# Side-chain swaps in a minibinder against a rhodanese domain-containing protein

The target is a rhodanese domain-containing protein from Actinomycetota.

Target sequence: MGDIPQVPATELPDDFTDEPGRVLLDVREDDEWNAGHVRGALHIPLGEIPARLDEIDLDSELLVICHSSGRSMRVLQYLEQVGVDGSCVRGGMLAWLENEKPVQTGSGDSRSSDAGSSGDAK

Starting binder sequence: SLSSLFSPKLMEYIRAAIRGDLRLGVKEKEIARPAELFYNLIAEEAPNITKADFVQVYVEEYKKIKAAQ

Co-folded model of the target and the binder:
């Protein structure tokens, strides 16, 4: 296993909806996503990753985000073992919010259509 | 049974992963490796489940789903 690259939230766009060549993968649970997420991110909860690998555009640079970094690192370790490389967003959604970057609430703009959990609404 | 100790949500994830394994043509003799990788992914979120128990449940569930196809 190699070192997993880290990318600060401050180097990332506020909105991934039309970001060419990069995918932001949010691996948090539905309730965390609904409470506030990056607009244009792809939402796949950590436990669903093995079943939904085909939703990840392998021709794009992959960035993975969770609340802080623990889940993202585990997802990236898993992805490496199945042949997918990516980077961790350093400090996760905590860092995103600390840098006053915007979020969208609710089930919004995810490419995922699965309604798999009841989230805590704001 | 051992699988009854797993949350309904975790069992849902396991079944979804197994359907993906079947689409990729993973055979019964090969299924332990995907099961171990999945355990490593979720272990911190499921501290009461050992790798051995997880792999056993995964393999048993694979057999059930494959037999139903």
């Amino acid at each position: 296993m190699g070192d997993i690259p880290q990318v600060p939230a401050t180097e990332l766009p506020d909105d991934f909806t039309d970001e060419p060549g990069r995918v932001l993968l949010d691996v948090r649970e539905d309730d965390e996503w609904n409470a506030g997420h990056v607009r244009g991110a792809l939402h796949i909860p950590l436990g669903e990753i093995p079943a939904r690998l085909d939703e990840i555009d392998l021709d794009s640079e992959l960035l993975v985000i969770c609340h802080s970094s623990g889940r993202s690192m585990r997802v990236l370790q898993y992805l490496e073992q199945v042949g997918v490389d990516g980077s961790c967003v350093r400090g996760g959604m905590l860092a995103w919010l600390e840098n006053e970057k915007p979020v969208q609430t609710g089930s919004g703009d995810s490419r995922s259509s699965d309604a798999g959990s009841s989230g805590d609404a704001k | 049974s051992l699988s009854s100790l797993f949350s309904p949500k975790l069992m849902e994830y396991i079944r979804a992963a197994i359907r993906g394994d079947l689409r990729l043509g993973v055979k019964e003799k090969e299924i332990a490796r995907p099961a171990e990788l999945f355990y490593n992914l979720i272990a911190e979120e499921a501290p009461n489940i050992t790798k051995a128990d997880f792999v056993q449940v995964y393999v048993e569930e694979y057999k059930k789903i494959k037999a139903a196809q």

All structures and changes in binding described here are computed predictions, not measurements.

## Trial 1: F38Q

Can glutamine stand in for F38, on the binder's second helix? F38Q underperforms the starting design by a wide margin in silico. The phenylalanine ring rests against the target's P50, and with glutamine the binder has no reliable predicted placement. A polar amide is probably a poor partner for proline's nonpolar ring.

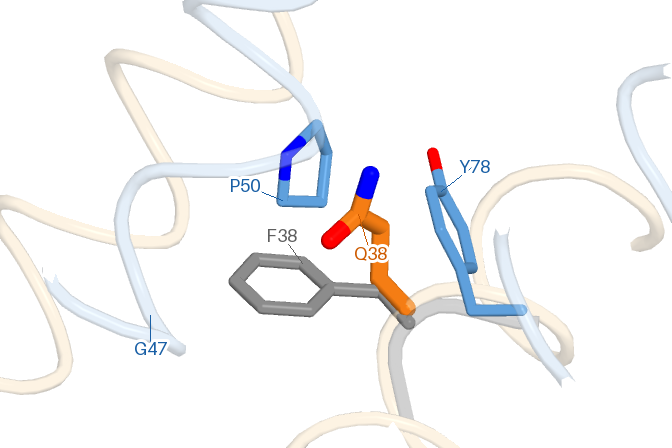
F38Q laid onto the earlier pose, with the old side chain gray, the new one orange, and target residues G47, P50 and Y78 blue. Each close-up shows one of several predicted models, with close polar atoms joined by dashes; the discussion ignores those that don't recur across predictions.

## Trial 2: F38E

What about a negative charge at the same position? F38E also heavily underperforms the start in silico. With the ring that met the target's P50 gone, the pose is again uncertain, plausibly because burying a carboxylate against a nonpolar surface is costly.

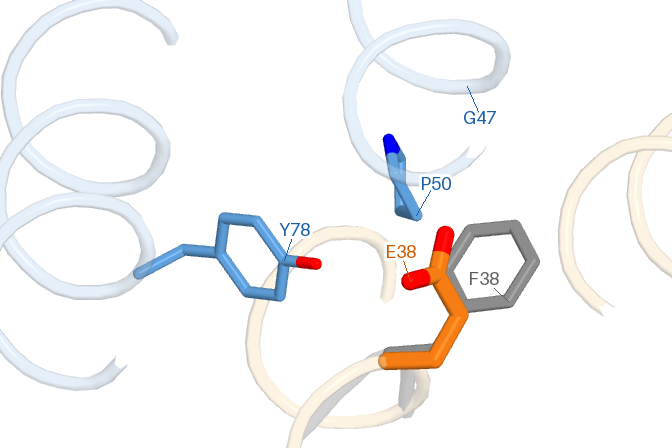
F38E laid onto the earlier pose, with target residues G47, P50 and Y78.

## Trial 3: I42H

How does histidine fare one turn along the helix? In silico, I42H underperforms the start badly. I42 only grazes the target's L46 and G47, yet the variant cannot be placed with confidence. So light a contact explains little, though a broader, more polar side chain may not fit here.

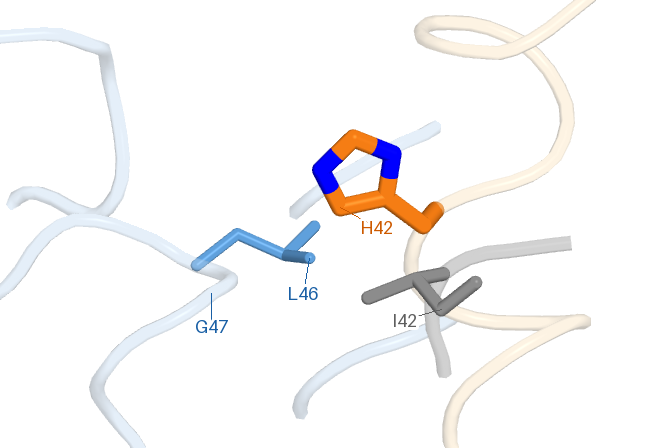
I42H with target residues L46 and G47.

## Trial 4: L37Y and E45A

What happens when two second-helix swaps, L37Y and E45A, come together? The pair underperforms the start in silico. Y37 lies against the target's Y78 and Q81, as leucine did. Alanine, however, gives up E45's salt bridge to the target's R74, and the binder's R33 loses its hydrogen bond to Q81. These lost polar links are a reasonable explanation, but the trial cannot divide the blame between the swaps.

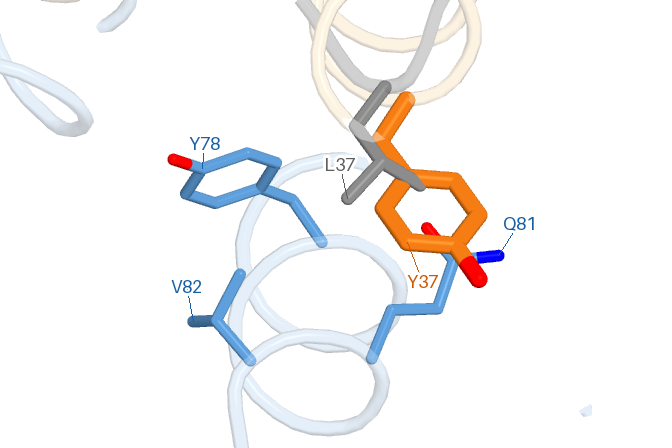
L37Y with target residues Y78, Q81 and V82.

## Trial 5: A17L and F38L

What if leucine replaces both A17, on the binder's first helix, and F38? This variant greatly underperforms the start in silico. A17 brushed the target's P50 and A51 while F38 leaned on P50, and now no dependable pose emerges. One side chain grows as the other shrinks, so crowding, lost contact or both could be responsible.

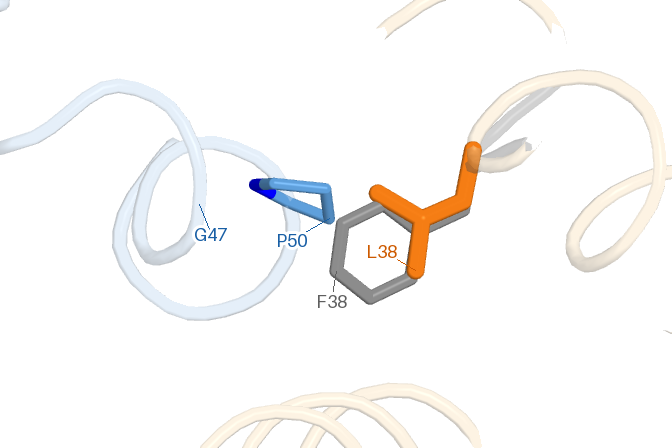
F38L laid onto the earlier pose, with target residues G47 and P50.

## Trial 6: L41I

Does it matter if the binder's L41, on the second helix, becomes its isomer? L41I underperforms the start sharply in silico. Leucine nestles among the target's L46, P50, V75 and Y78, with a backbone hydrogen bond to R74. Isoleucine keeps all of this except the contact with V75. It branches closer to the backbone, which may keep it from filling this hydrophobic pocket.

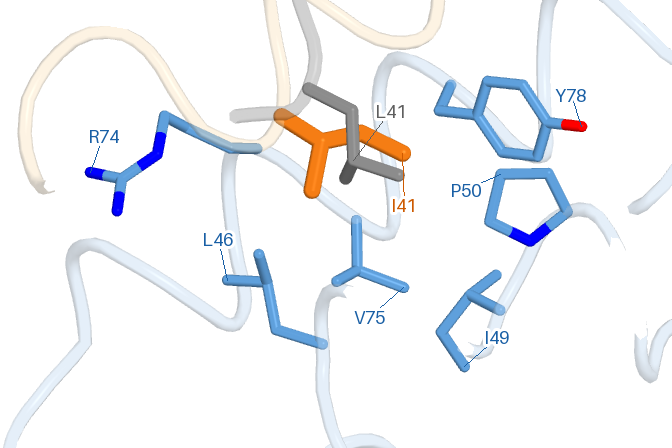
L41I with target residues L46, I49, P50, R74, V75 and Y78.

## Trial 7: R23K and L41A

What comes of pairing L41A with R23K on the first helix? Together they underperform the start by a large amount in silico. R23 had no lasting contact with the target, whereas L41 filled the pocket, and the variant's placement is unreliable. Leaving that pocket largely empty is the likelier cause, although neither swap is tested alone.

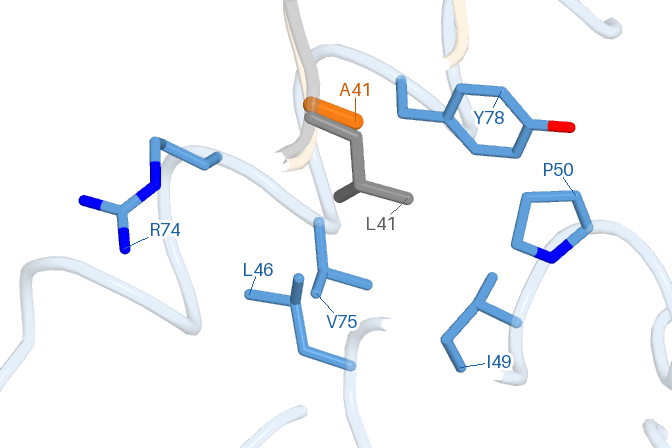
L41A laid onto the earlier pose, with target residues L46, I49, P50, R74, V75 and Y78.

## Trial 8: F38R and E45S

How does the binder respond to F38R with E45S? It severely underperforms the start in silico. The swaps remove both the ring that met the target's P50 and the charge that paired with its R74, and no trustworthy pose remains. Either loss could contribute.

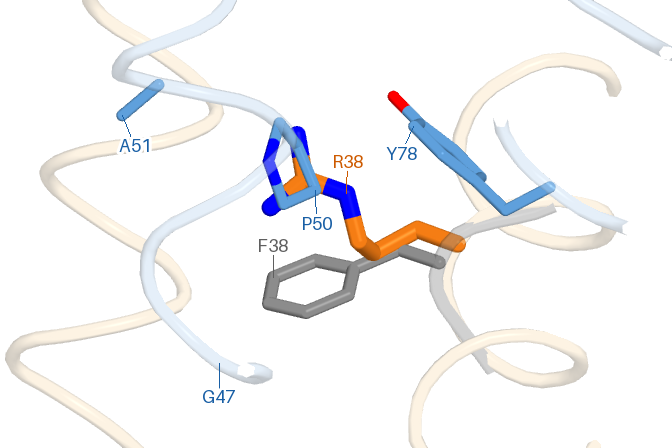
F38R laid onto the earlier pose, with target residues G47, P50, A51 and Y78.

## Trial 9: L24R

What does arginine do in place of L24, on the binder's first helix? L24R outperforms the start by a wide margin in silico and is carried forward as the best design so far. Leucine made no consistent contact, and arginine only skims the target's P50, so the contacts do not account for the gain. A long, charged side chain may simply suit this edge of the interface better than a nonpolar one.

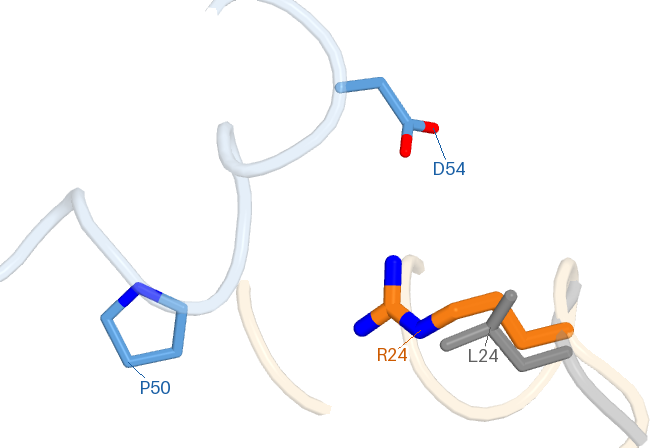
L24R with target residues P50 and D54.

## Trial 10: L37N

With R24 in place, can the binder's L37 become a polar asparagine? L37N roughly matches the best design so far in silico and is not kept. Asparagine sits against the target's Y78 and Q81 just as leucine does, suggesting that this position need not be hydrophobic.

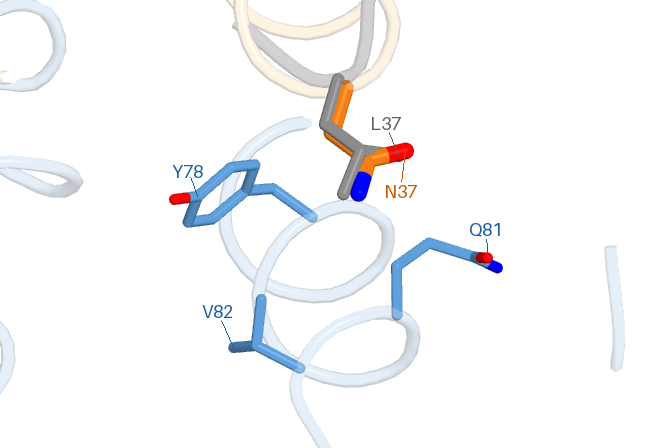
L37N with target residues Y78, Q81 and V82.

## Trial 11: A17Q

What if the binder's A17 lengthens to glutamine? In silico, A17Q greatly underperforms the best design so far. Alanine lightly touched the target's P50 and A51, while glutamine presses more fully on P50. Closer contact need not help: as the earlier variant containing A17L also suggests, there may be room here only for a small side chain.

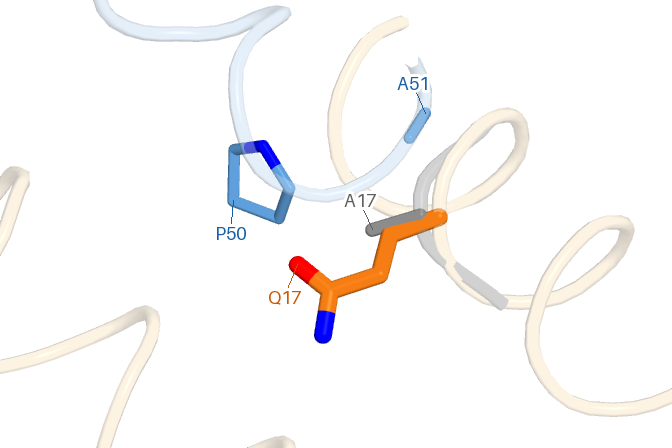
A17Q with target residues P50 and A51.

## Trial 12: L41W

How does tryptophan compare with leucine at binder position 41? L41W underperforms the best design so far by a long way in silico. Leucine fitted among the target's L46, P50, R74, V75 and Y78, but with tryptophan the predicted pose becomes doubtful. The rigid double ring is probably too large for the pocket.

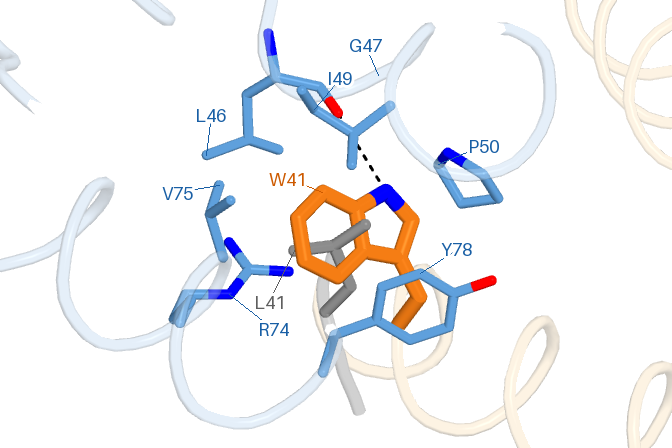
L41W with target residues L46, G47, I49, P50, R74, V75 and Y78.

## Trial 13: G20A

What does adding a methyl group at G20, on the binder's first helix, do? G20A outperforms the best design so far in silico and joins L24R in the design carried forward. Glycine had no stable contact, whereas alanine settles against the target's A51. That small nonpolar contact may explain the gain, as may alanine's greater tendency to form a helix.

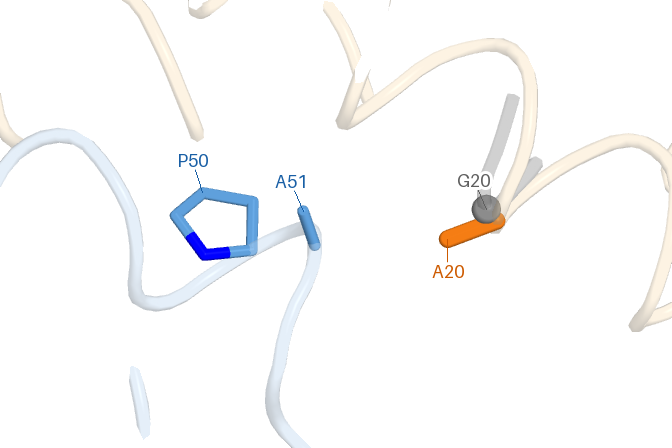
G20A with target residues P50 and A51.

## Trial 14: Y13N and E45D

What if a side chain on each helix shrinks, through Y13N and E45D? The pair outperforms the best design so far in silico, and both swaps are kept. Y13 lay against the target's G47 and E48; asparagine stays against G47 and hydrogen bonds to its backbone, which glycine leaves accessible. D45 preserves the salt bridge to the target's R74.

Elsewhere, the binder's K9 gains a salt bridge to the target's E48, and the binder's A17 now rests on P50. The smaller residue at position 13 may let the first helix seat better, but neither swap can be credited alone.

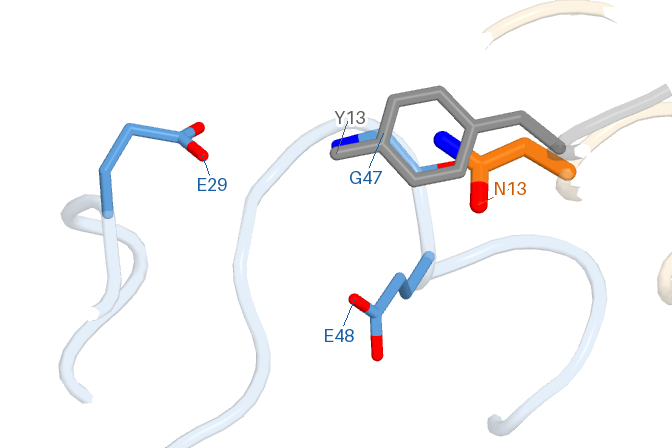
Y13N with target residues E29, G47 and E48.

## Trial 15: F38L

How does F38L fare by itself? It runs about level with the best design so far in silico and is not adopted. Leucine keeps phenylalanine's contact with the target's P50. The binder's R33 gains a hydrogen bond to the target's Q81 backbone, while its N13 loses the bond to G47 and its A17 eases off P50.

Position 38 thus appears to need a hydrophobic side chain, though not necessarily an aromatic one. This points toward A17L as the trouble in trial 5, with the caveat that the surrounding design has changed.

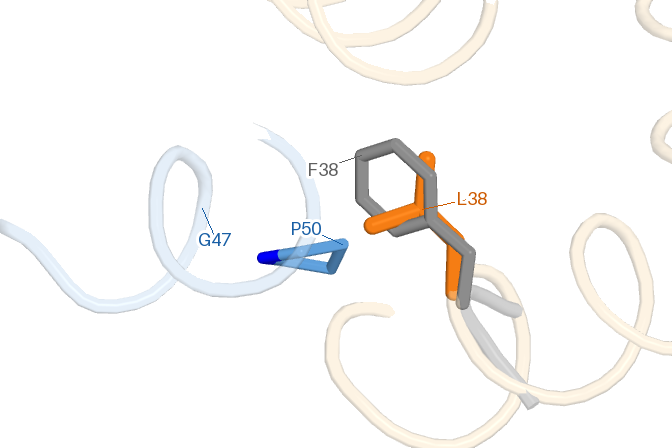
F38L with target residues G47 and P50.

## Trial 16: R24F

What about an aromatic ring at binder position 24? R24F heavily underperforms the best design so far in silico. In that design, arginine hydrogen bonds to the backbone of the target's P50 and lies along L53. Phenylalanine cannot make that bond and instead meets the target's L58, V82 and V84 in a shifted pose.

The binder's N13 and A16 now touch the target's A51, and R33 leans on Q81, but K9 loses its bridge to E48 and N13 leaves G47. The ring seems to reach another hydrophobic patch at the expense of these polar links.

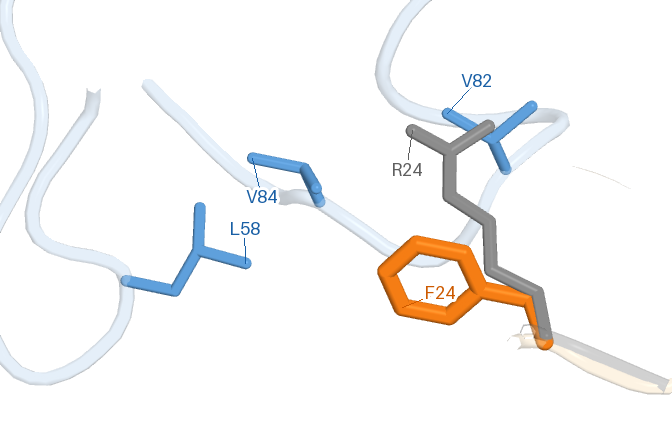
R24F, with the old binder laid onto the new pose, and target residues L58, V82 and V84.

## Trial 17: A20L and L41Y

What follows when A20L and L41Y enlarge a side chain on each helix? In silico, the variant underperforms the best design so far by a large margin. The pose shifts, and position 20 trades the target's A51 for L53 and V82. Y41 keeps leucine's pocket neighbors but hydrogen bonds to the target's L46 backbone, and the bond to R74 is gone.

The binder's A16 picks up the target's P50 and A51, and R24 moves its hydrogen bond from the backbone of P50 to that of Q81. The binder also loses N13's packing against G47 and R33's bond to Q81. Added bulk probably displaces the helices, though either swap could be responsible.

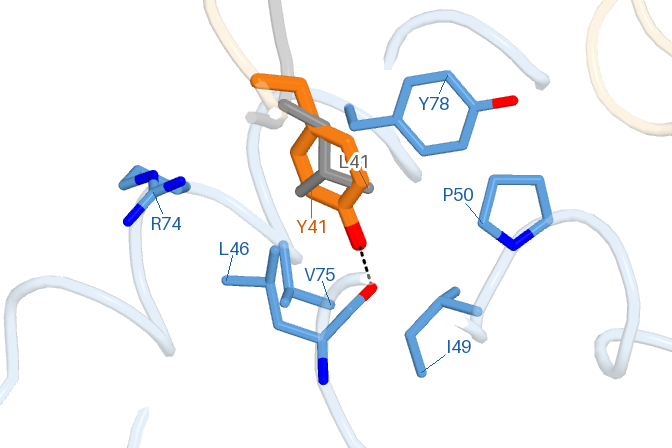
L41Y with target residues L46, I49, P50, R74, V75 and Y78.

## The design with Y13N, G20A, L24R and E45D

The best design overall comes from trial 14 and carries Y13N, G20A, L24R and E45D. It far outperforms the start in silico, and its interface is predicted with confidence.

Final binder sequence: SLSSLFSPKLMENIRAAIRADLRRGVKEKEIARPAELFYNLIAEDAPNITKADFVQVYVEEYKKIKAAQ

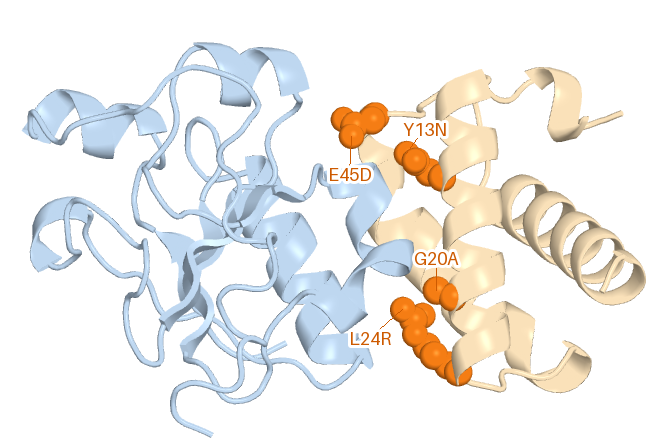
The whole final complex, with the target pale blue, the binder pale orange and the side chains that differ from the start as orange spheres.

What, then, does this target want from a binder? On the binder's second helix, the predictions favor leucine at 41, in the pocket formed by the target's L46, P50, R74, V75 and Y78, and phenylalanine or leucine at 38, against P50. They also appear to favor an acidic residue at 45 to pair with R74, which the binder's E44 touches too. The binder's R33 hydrogen bonds to the target's Q81, and position 37 accepts leucine or asparagine beside Y78 and Q81.

On the first helix, the predictions favor alanines at 17 and 20, facing the target's P50 and A51, and arginine at 24, reaching P50's backbone. Asparagine at 13, tested only together with D45, bonds to the target's G47 backbone while the binder's K9 pairs with E48.

The predictions disfavor polar or charged residues at 38, every replacement tried at 41, histidine at 42, bulk at 17 and phenylalanine at 24. Across these variants, a close fit around the target's P50, bordered by well-placed polar links, appears to count for more than added bulk.